Mutations in a minibinder against a Cohaesibacter PepSY-like protein

The target was a beta-lactamase-inhibitor-like, PepSY-like protein from Cohaesibacter.

Target sequence: MSMKRNNKITLCLSGACFALATFAAQAMTQDEAISAATEKLKLTDVSLDYRDSYGQNIRAALPDGTWVEVHLDRDGQINEIEGHRKRGFSEQSVRMLIPAEILQNPSYPSEAHFQKLDFKDGYKVEIEGYGPNSREFKAEFRHDGKLLELKKEK

Starting binder sequence: MNMTAEEIAAEAFRLMAEHAGPLESLVQVFRKRLYKNGLDPDSPESQRVQAELVREYAEYLARQ

The predicted pose of the binder on its target:
Amino acid sequence: MSMKRNNKITLCLSGACFALATFAAQAMTQDEAISAATEKLKLTDVSLDYRDSYGQNIRAALPDGTWVEVHLDRDGQINEIEGHRKRGFSEQSVRMLIPAEILQNPSYPSEAHFQKLDFKDGYKVEIEGYGPNSREFKAEFRHDGKLLELKKEK
Amino acid sequence: MNMTAEEIAAEAFRLMAEHAGPLESLVQVFRKRLYKNGLDPDSPESQRVQAELVREYAEYLARQ
Repeated sequence: MSMKRNNKITLCLSGACFALATFAAQAMTQDEAISAATEKLKLTDVSLDYRDSYGQNIRAALPDGTWVEVHLDRDGQINEIEGHRKRGFSEQSVRMLIPAEILQNPSYPSEAHFQKLDFKDGYKVEIEGYGPNSREFKAEFRHDGKLLELKKEK
Repeated sequence: MNMTAEEIAAEAFRLMAEHAGPLESLVQVFRKRLYKNGLDPDSPESQRVQAELVREYAEYLARQ
């Protein structure tokens, strides 16, 4: 070890967490990806929507009956969830997808009405939703929970 | 003018470090950007670059 003597990296030789992360990033078949998303979000009435060079969009109903569009990237990971038209969807329905550090930020819009949840190719979390007066908001978070942006429309 | 796998890895590292992203997100970003540059993430070259990227980022995270 010619590194700067950081013992944490040596103690991280319980590489199960690195192996799991690497393994989770491998490609899935389309059917596997749809099944995984369906199980995670408890979707019903799943149908294929658009396919593009970046992945597969599906339409489905959340457990409360709300219709959403879910974009799965080419490896089968959930990249974006968007409410059908301007109806939106409950934050509670997608809370399991949100990193714990973000959930603990006081600015996190818990129990809000979301219009879009976007993981921005995996490097941050962007949320668009509606406030008390149906006014739109946009919030962006780093993975460690730091608020990057909070915008509220009039 | 597509980027090489090494150039994509450098950009993915910088982006993830800037956003304090975890290791699993780094791999997702790298793979997605390979796709966008017409590269096969499962090719031997891409996998070799990915392994080095993961090792370097793990060392970076350990220093934070």

All structures and outcomes described here were predicted by computation, and none was measured.

The first design carried glutamate in place of Lys36, in the binder's second helix; relative to the starting baseline, predicted binding was about unchanged. The lysine had packed against target Tyr54 and formed a salt bridge with target Asp121. In a shifted pose, glutamate lost the bridge but hydrogen-bonded to Tyr54, and binder Ala20 and Ser25 also gained hydrogen bonds. Gains and losses may have cancelled, and the mutation was not kept.

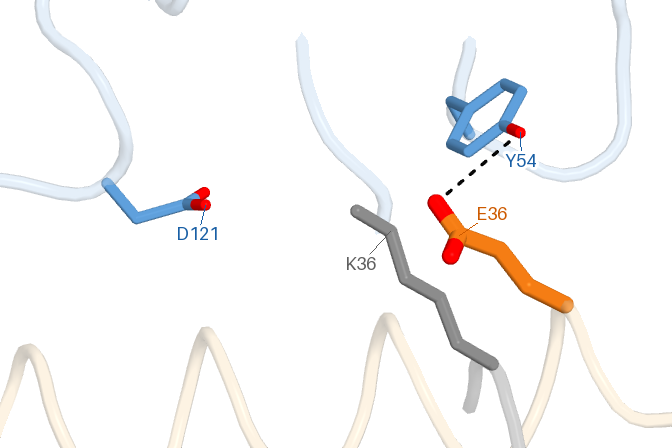
Glutamate in place of Lys36, with the old side chain gray, the new one orange, and target Tyr54 and Asp121 blue. The close-ups each come from a single predicted structure, whose polar contacts are dashed; the text goes by what most predictions agree on, which may be fewer bonds.

Arginine in place of Gln28, in the second helix, raised predicted affinity greatly. Glutamine had only grazed the target, whereas arginine formed salt bridges with target Asp73 and Asp75 and lay against Gln77 and Asp121. Its long, positive side chain probably suited this cluster of carboxylates. The pose shifted, and binder Arg31 gave up its own bridge to target Asp75. This design became the baseline.

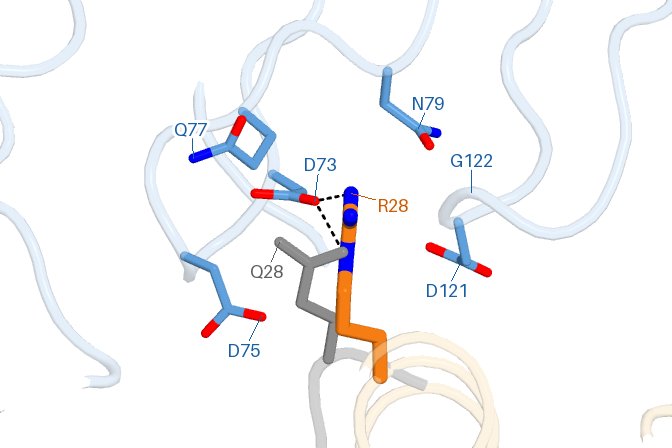
Arginine in place of Gln28, with target Asp73, Asp75, Gln77 and Asp121.

Checked in silico, tyrosine in place of Leu15, in the first helix, looked like a large downgrade. Leucine had rested against target Tyr123, and the variant could not be placed reliably on the target. The larger ring may not have fitted that space.

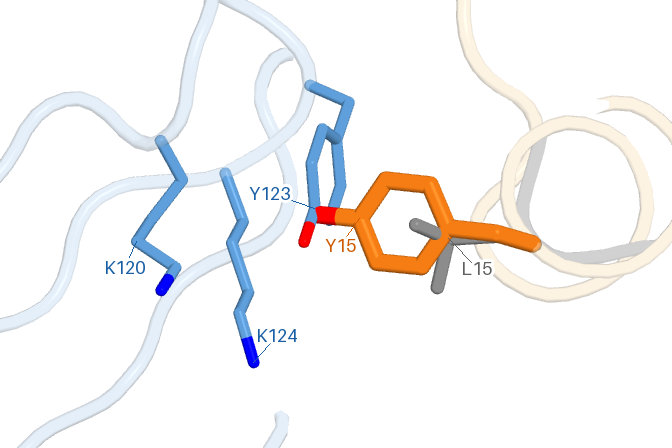
Tyrosine in place of Leu15, overlaid on the earlier pose, with target Lys120, Tyr123 and Lys124.

The result for tyrosine in place of Arg28, together with lysine in place of Arg48 in the third helix, was much poorer predicted binding. No dependable pose emerged. Binder Arg48 had made no lasting contact, so loss of the bridges from Arg28 to target Asp73 and Asp75 was the likelier cause, although the mutations were not separated.

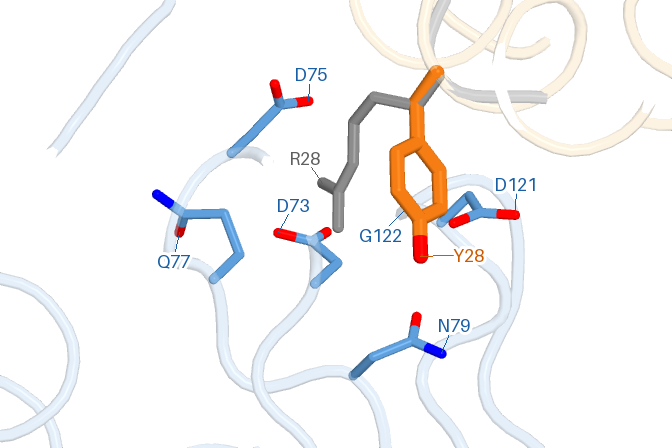
Tyrosine in place of Arg28, overlaid on the earlier pose, with target Asp73, Asp75, Gln77 and Asp121.

The next design carried histidine in place of Arg28; relative to the baseline, modelled binding deteriorated sharply. The binder's position became uncertain, this time from a change at residue 28 alone. Histidine is shorter than arginine and mostly uncharged, and presumably could not engage target Asp73 and Asp75 in the same way.

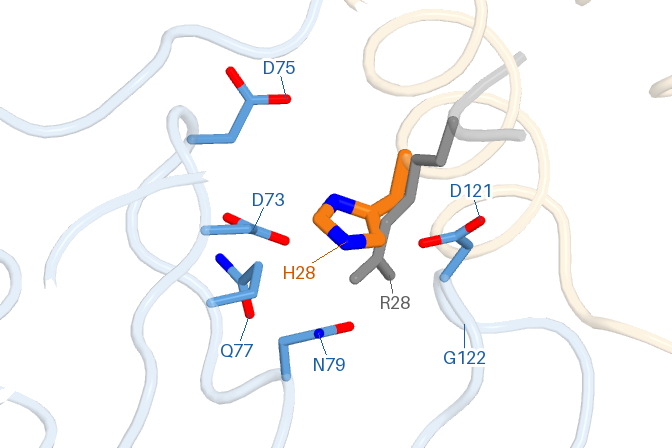
Histidine in place of Arg28, with target Asp73, Asp75, Gln77 and Asp121.

Phenylalanine in place of Ser25, in the second helix, lowered predicted affinity greatly. Serine had hydrogen-bonded to the backbone of target Asp121 and Tyr123, and the variant had no well-defined pose. A bulky ring without a hydroxyl was probably ill suited to so close an approach to this target loop.

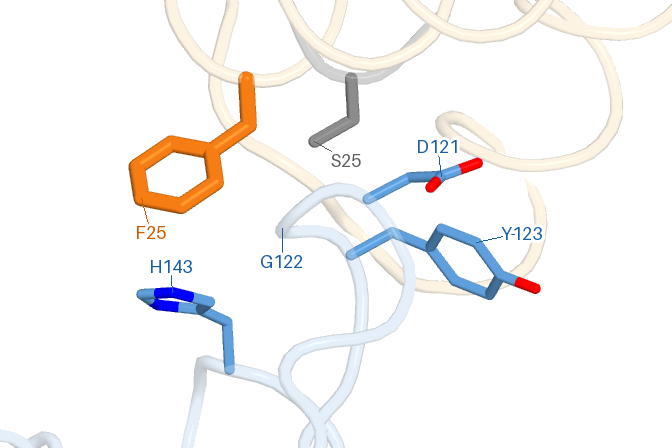
Phenylalanine in place of Ser25, with target Asp121, Gly122, Tyr123 and His143.

In the computed comparison, glutamate in place of Arg31 with arginine in place of Lys32, both in the second helix, looked like an upgrade. Arg31 had no stable contact in the baseline, and glutamate only brushed target Ser2 and Arg74. Arg32 retained the lysine's packing against target Tyr54 and its bridge to Asp121. As the pose shifted, binder Tyr35 moved from target Arg74 to Tyr54, binder Lys36 left Tyr54, and binder Asp42 gained a salt bridge to Arg74. This rearrangement may have supplied the benefit, but neither mutation could be credited alone. Both entered the baseline.

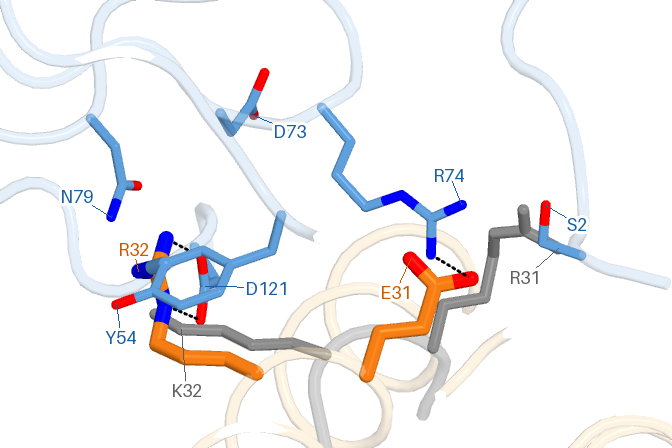
Arginine in place of Lys32 and glutamate in place of Arg31, with target Ser2, Tyr54, Arg74 and Asp121.

For arginine in place of Ala17, in the first helix, combined with lysine in place of Arg32, the outcome was much poorer predicted binding. Neither residue at position 17 engaged the target consistently. Lysine kept the contacts with target Tyr54 and Asp121 and even added a bridge to Asp73, while binder Tyr35 regained target Arg74. The contacts did not explain the decline.

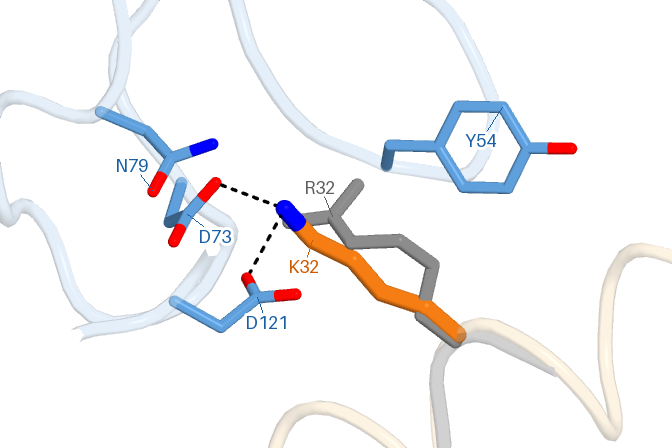
Lysine in place of Arg32, with the old binder overlaid on the new pose beside target Tyr54, Asp73 and Asp121.

Another design carried tyrosine in place of Ser25 and phenylalanine in place of Tyr35, both in the second helix; against the baseline, expected binding deteriorated severely. Ser25 had bonded to the target backbone, and Tyr35 had lain against target Asp52, Ser53 and Tyr54. No reliable complex was obtained. The earlier result with phenylalanine suggested that a ring at position 25 could suffice for this loss, leaving the value of the Tyr35 hydroxyl unresolved.

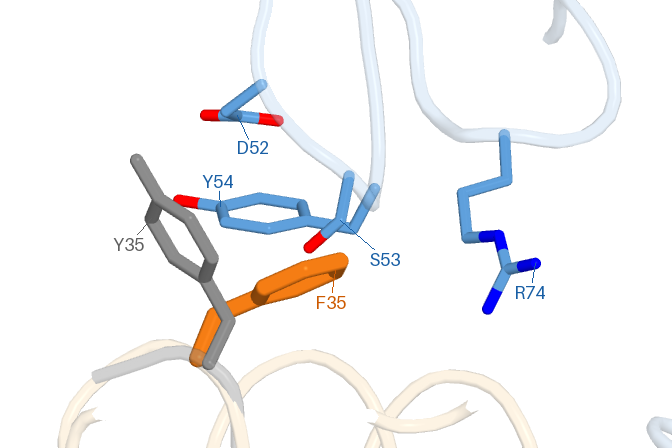
Phenylalanine in place of Tyr35, overlaid on the earlier pose, with target Asp52, Ser53, Tyr54 and Arg74.

With alanine in place of Val27 and lysine in place of Glu31, both in the second helix, predicted affinity fell steeply. Alanine lost valine's packing against target Met3, and lysine scarcely reached target Asp75. The pose shifted, and binder Ser25 and Val29 each lost a contact with the target loop spanning Asp121 to Tyr123, although other contacts formed. Either the smaller hydrophobic side chain or the charge reversal could have been responsible.

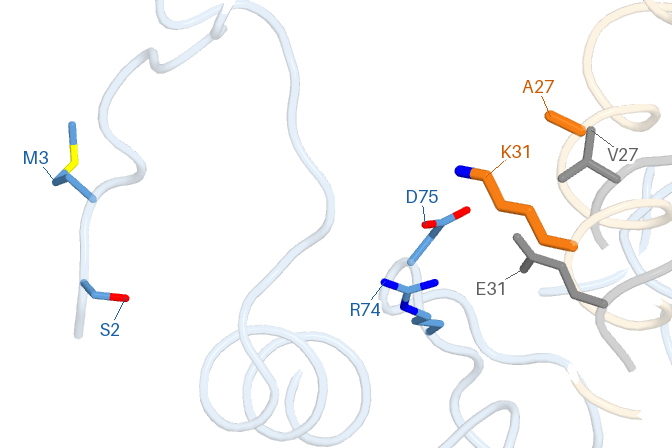
Lysine in place of Glu31 and alanine in place of Val27, with target Ser2, Met3, Arg74 and Asp75.

Examined in silico, isoleucine in place of Leu15 with glutamate in place of Lys36 appeared to be an upgrade. Isoleucine packed against target Tyr123 as leucine had, and position 36 had no persistent partner before or after. Binder Ser25 lost its hydrogen bond to the backbone of Tyr123, so the contacts offered no clear reason for the gain. Glutamate at 36 had been about neutral alone, but in a different background, which left the credit unassigned. Both mutations were carried into the baseline.

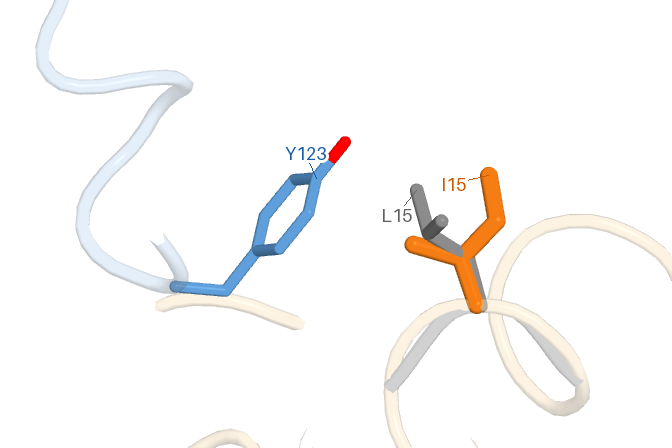
Isoleucine in place of Leu15, with the old binder overlaid on the new pose beside target Tyr123.

The net effect of glutamine in place of Glu18, in the first helix, and proline in place of Arg32 was far poorer modelled binding. Glu18 had made only glancing contact with target Arg142, whereas Arg32 had packed against target Tyr54 and bridged to Asp121. The variant's pose was unresolved. Proline removes the charge and lacks the backbone amide hydrogen used in a helix, making it the more plausible cause.

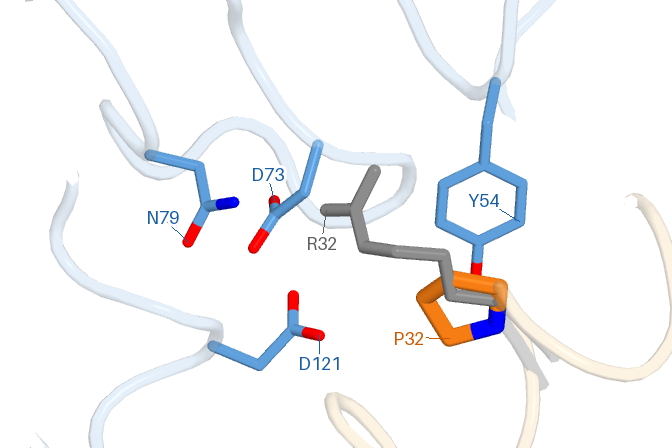
Proline in place of Arg32, overlaid on the earlier pose, with target Tyr54, Asp73, Asn79 and Asp121.

A further design carried tryptophan in place of Met16, in the first helix, and tyrosine in place of Arg32; relative to the baseline, predicted binding deteriorated greatly. It could not be positioned with confidence. Tryptophan may have crowded target Tyr123, where the flexible methionine had packed, and neutral tyrosine could not replace the salt bridge to target Asp121. Either change might have sufficed.

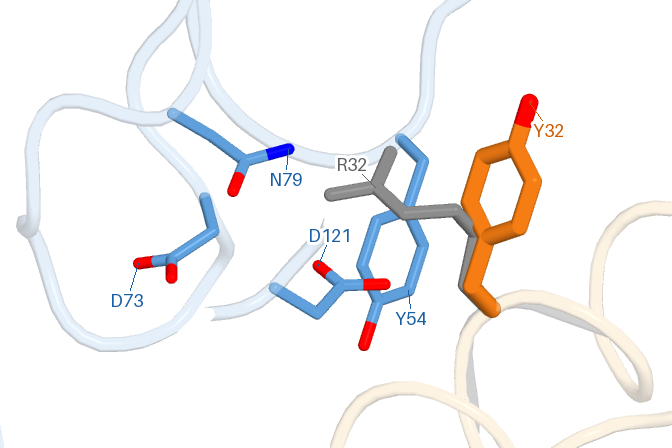
Tyrosine in place of Arg32, overlaid on the earlier pose, with target Tyr54, Asp73, Asn79 and Asp121.

Aspartate in place of Glu24, in the second helix, with leucine in place of Asp42, in the following loop, lowered predicted affinity. Position 24 had no regular contact in either form. Leucine removed the salt bridge to target Arg74, and binder Tyr35 switched its hydrogen bond from target Asp52 to Arg74. Loss of the charge pair was a reasonable explanation, though it was not tested alone.

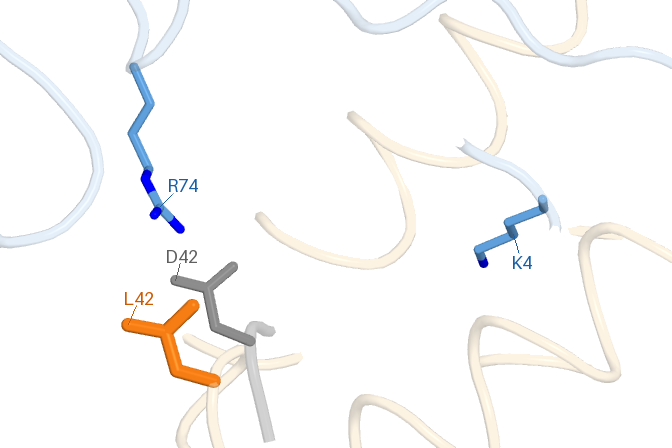
Leucine in place of Asp42, with target Lys4 and Arg74.

When modelled, asparagine in place of Gly21, in the loop after the first helix, with leucine in place of Tyr35 looked like a large downgrade. Glycine had lightly touched target Tyr123 and His143, while tyrosine had hydrogen-bonded to target Asp52 and packed against Ser53 and Tyr54. The binder adopted a different pose, with Asn21 at target Tyr50 and Arg51, and Leu35 at target Arg85 and Lys86. The earlier pose may have depended on glycine's backbone freedom, tyrosine's contacts, or both.

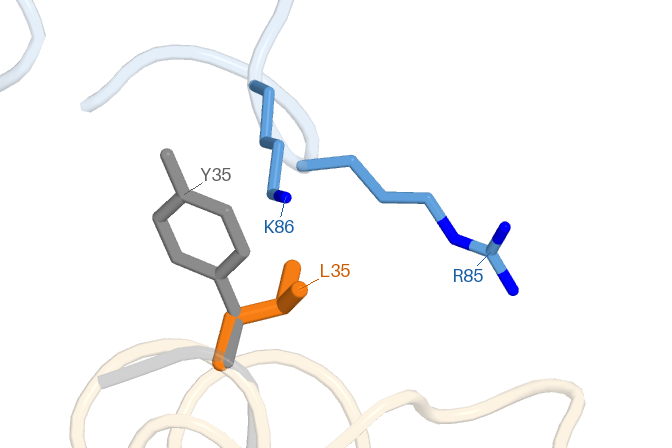
Leucine in place of Tyr35, with the old binder overlaid on the new pose beside target Arg85 and Lys86.

The outcome for tryptophan in place of Ile15 with asparagine in place of Glu24 was much poorer predicted binding. Isoleucine had packed against target Tyr123, Glu24 had lacked a stable partner, and the variant gave no trustworthy pose. As with tyrosine at position 15, excess bulk was a likely cause, though an effect of asparagine could not be excluded.

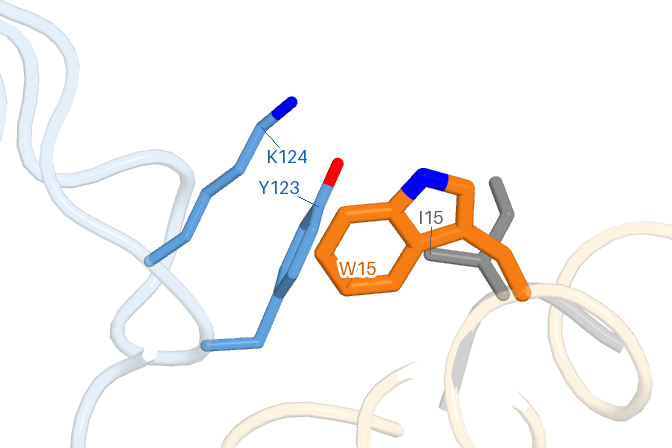
Tryptophan in place of Ile15, overlaid on the earlier pose, with target Tyr123 and Lys124.

The best design overall contained the new residues Ile15, Arg28, Glu31, Arg32 and Glu36. Its interface was modelled with confidence, and its predicted binding was far better than that of the starting binder.

Final binder sequence: MNMTAEEIAAEAFRIMAEHAGPLESLVRVFERRLYENGLDPDSPESQRVQAELVREYAEYLARQ

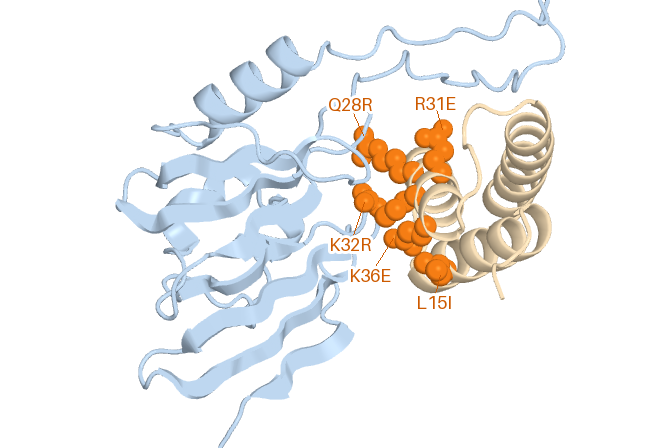
The final complex, with the target pale blue, the binder pale orange, and side chains that differ from the start as orange spheres.

Taken together, the predictions favored a binder whose second helix presented long, positive side chains to the target's aspartates. Arg28, bridging target Asp73 and Asp75, gave the only gain traced to a single mutation, and Arg32 paired with target Asp121. Around target Tyr123, the favored binder residues were nonaromatic hydrophobes at 15, 16 and 29, alongside His19 and a small hydrogen-bonding serine at 25. Binder Ala20 and Pro22 met target His143, binder Tyr35 covered target Asp52 to Tyr54, and an acidic residue at binder position 42 complemented target Arg74. The glutamates at binder positions 31 and 36 made little or no contact, and their individual value remained uncertain.

The predictions disfavored aromatic rings at binder positions 15, 25 and 28. On the weaker evidence of paired mutations, they also disfavored replacing binder Arg32, removing the charge of Asp42, trimming Val27 while making position 31 positive, and exchanging Gly21 and Tyr35 together.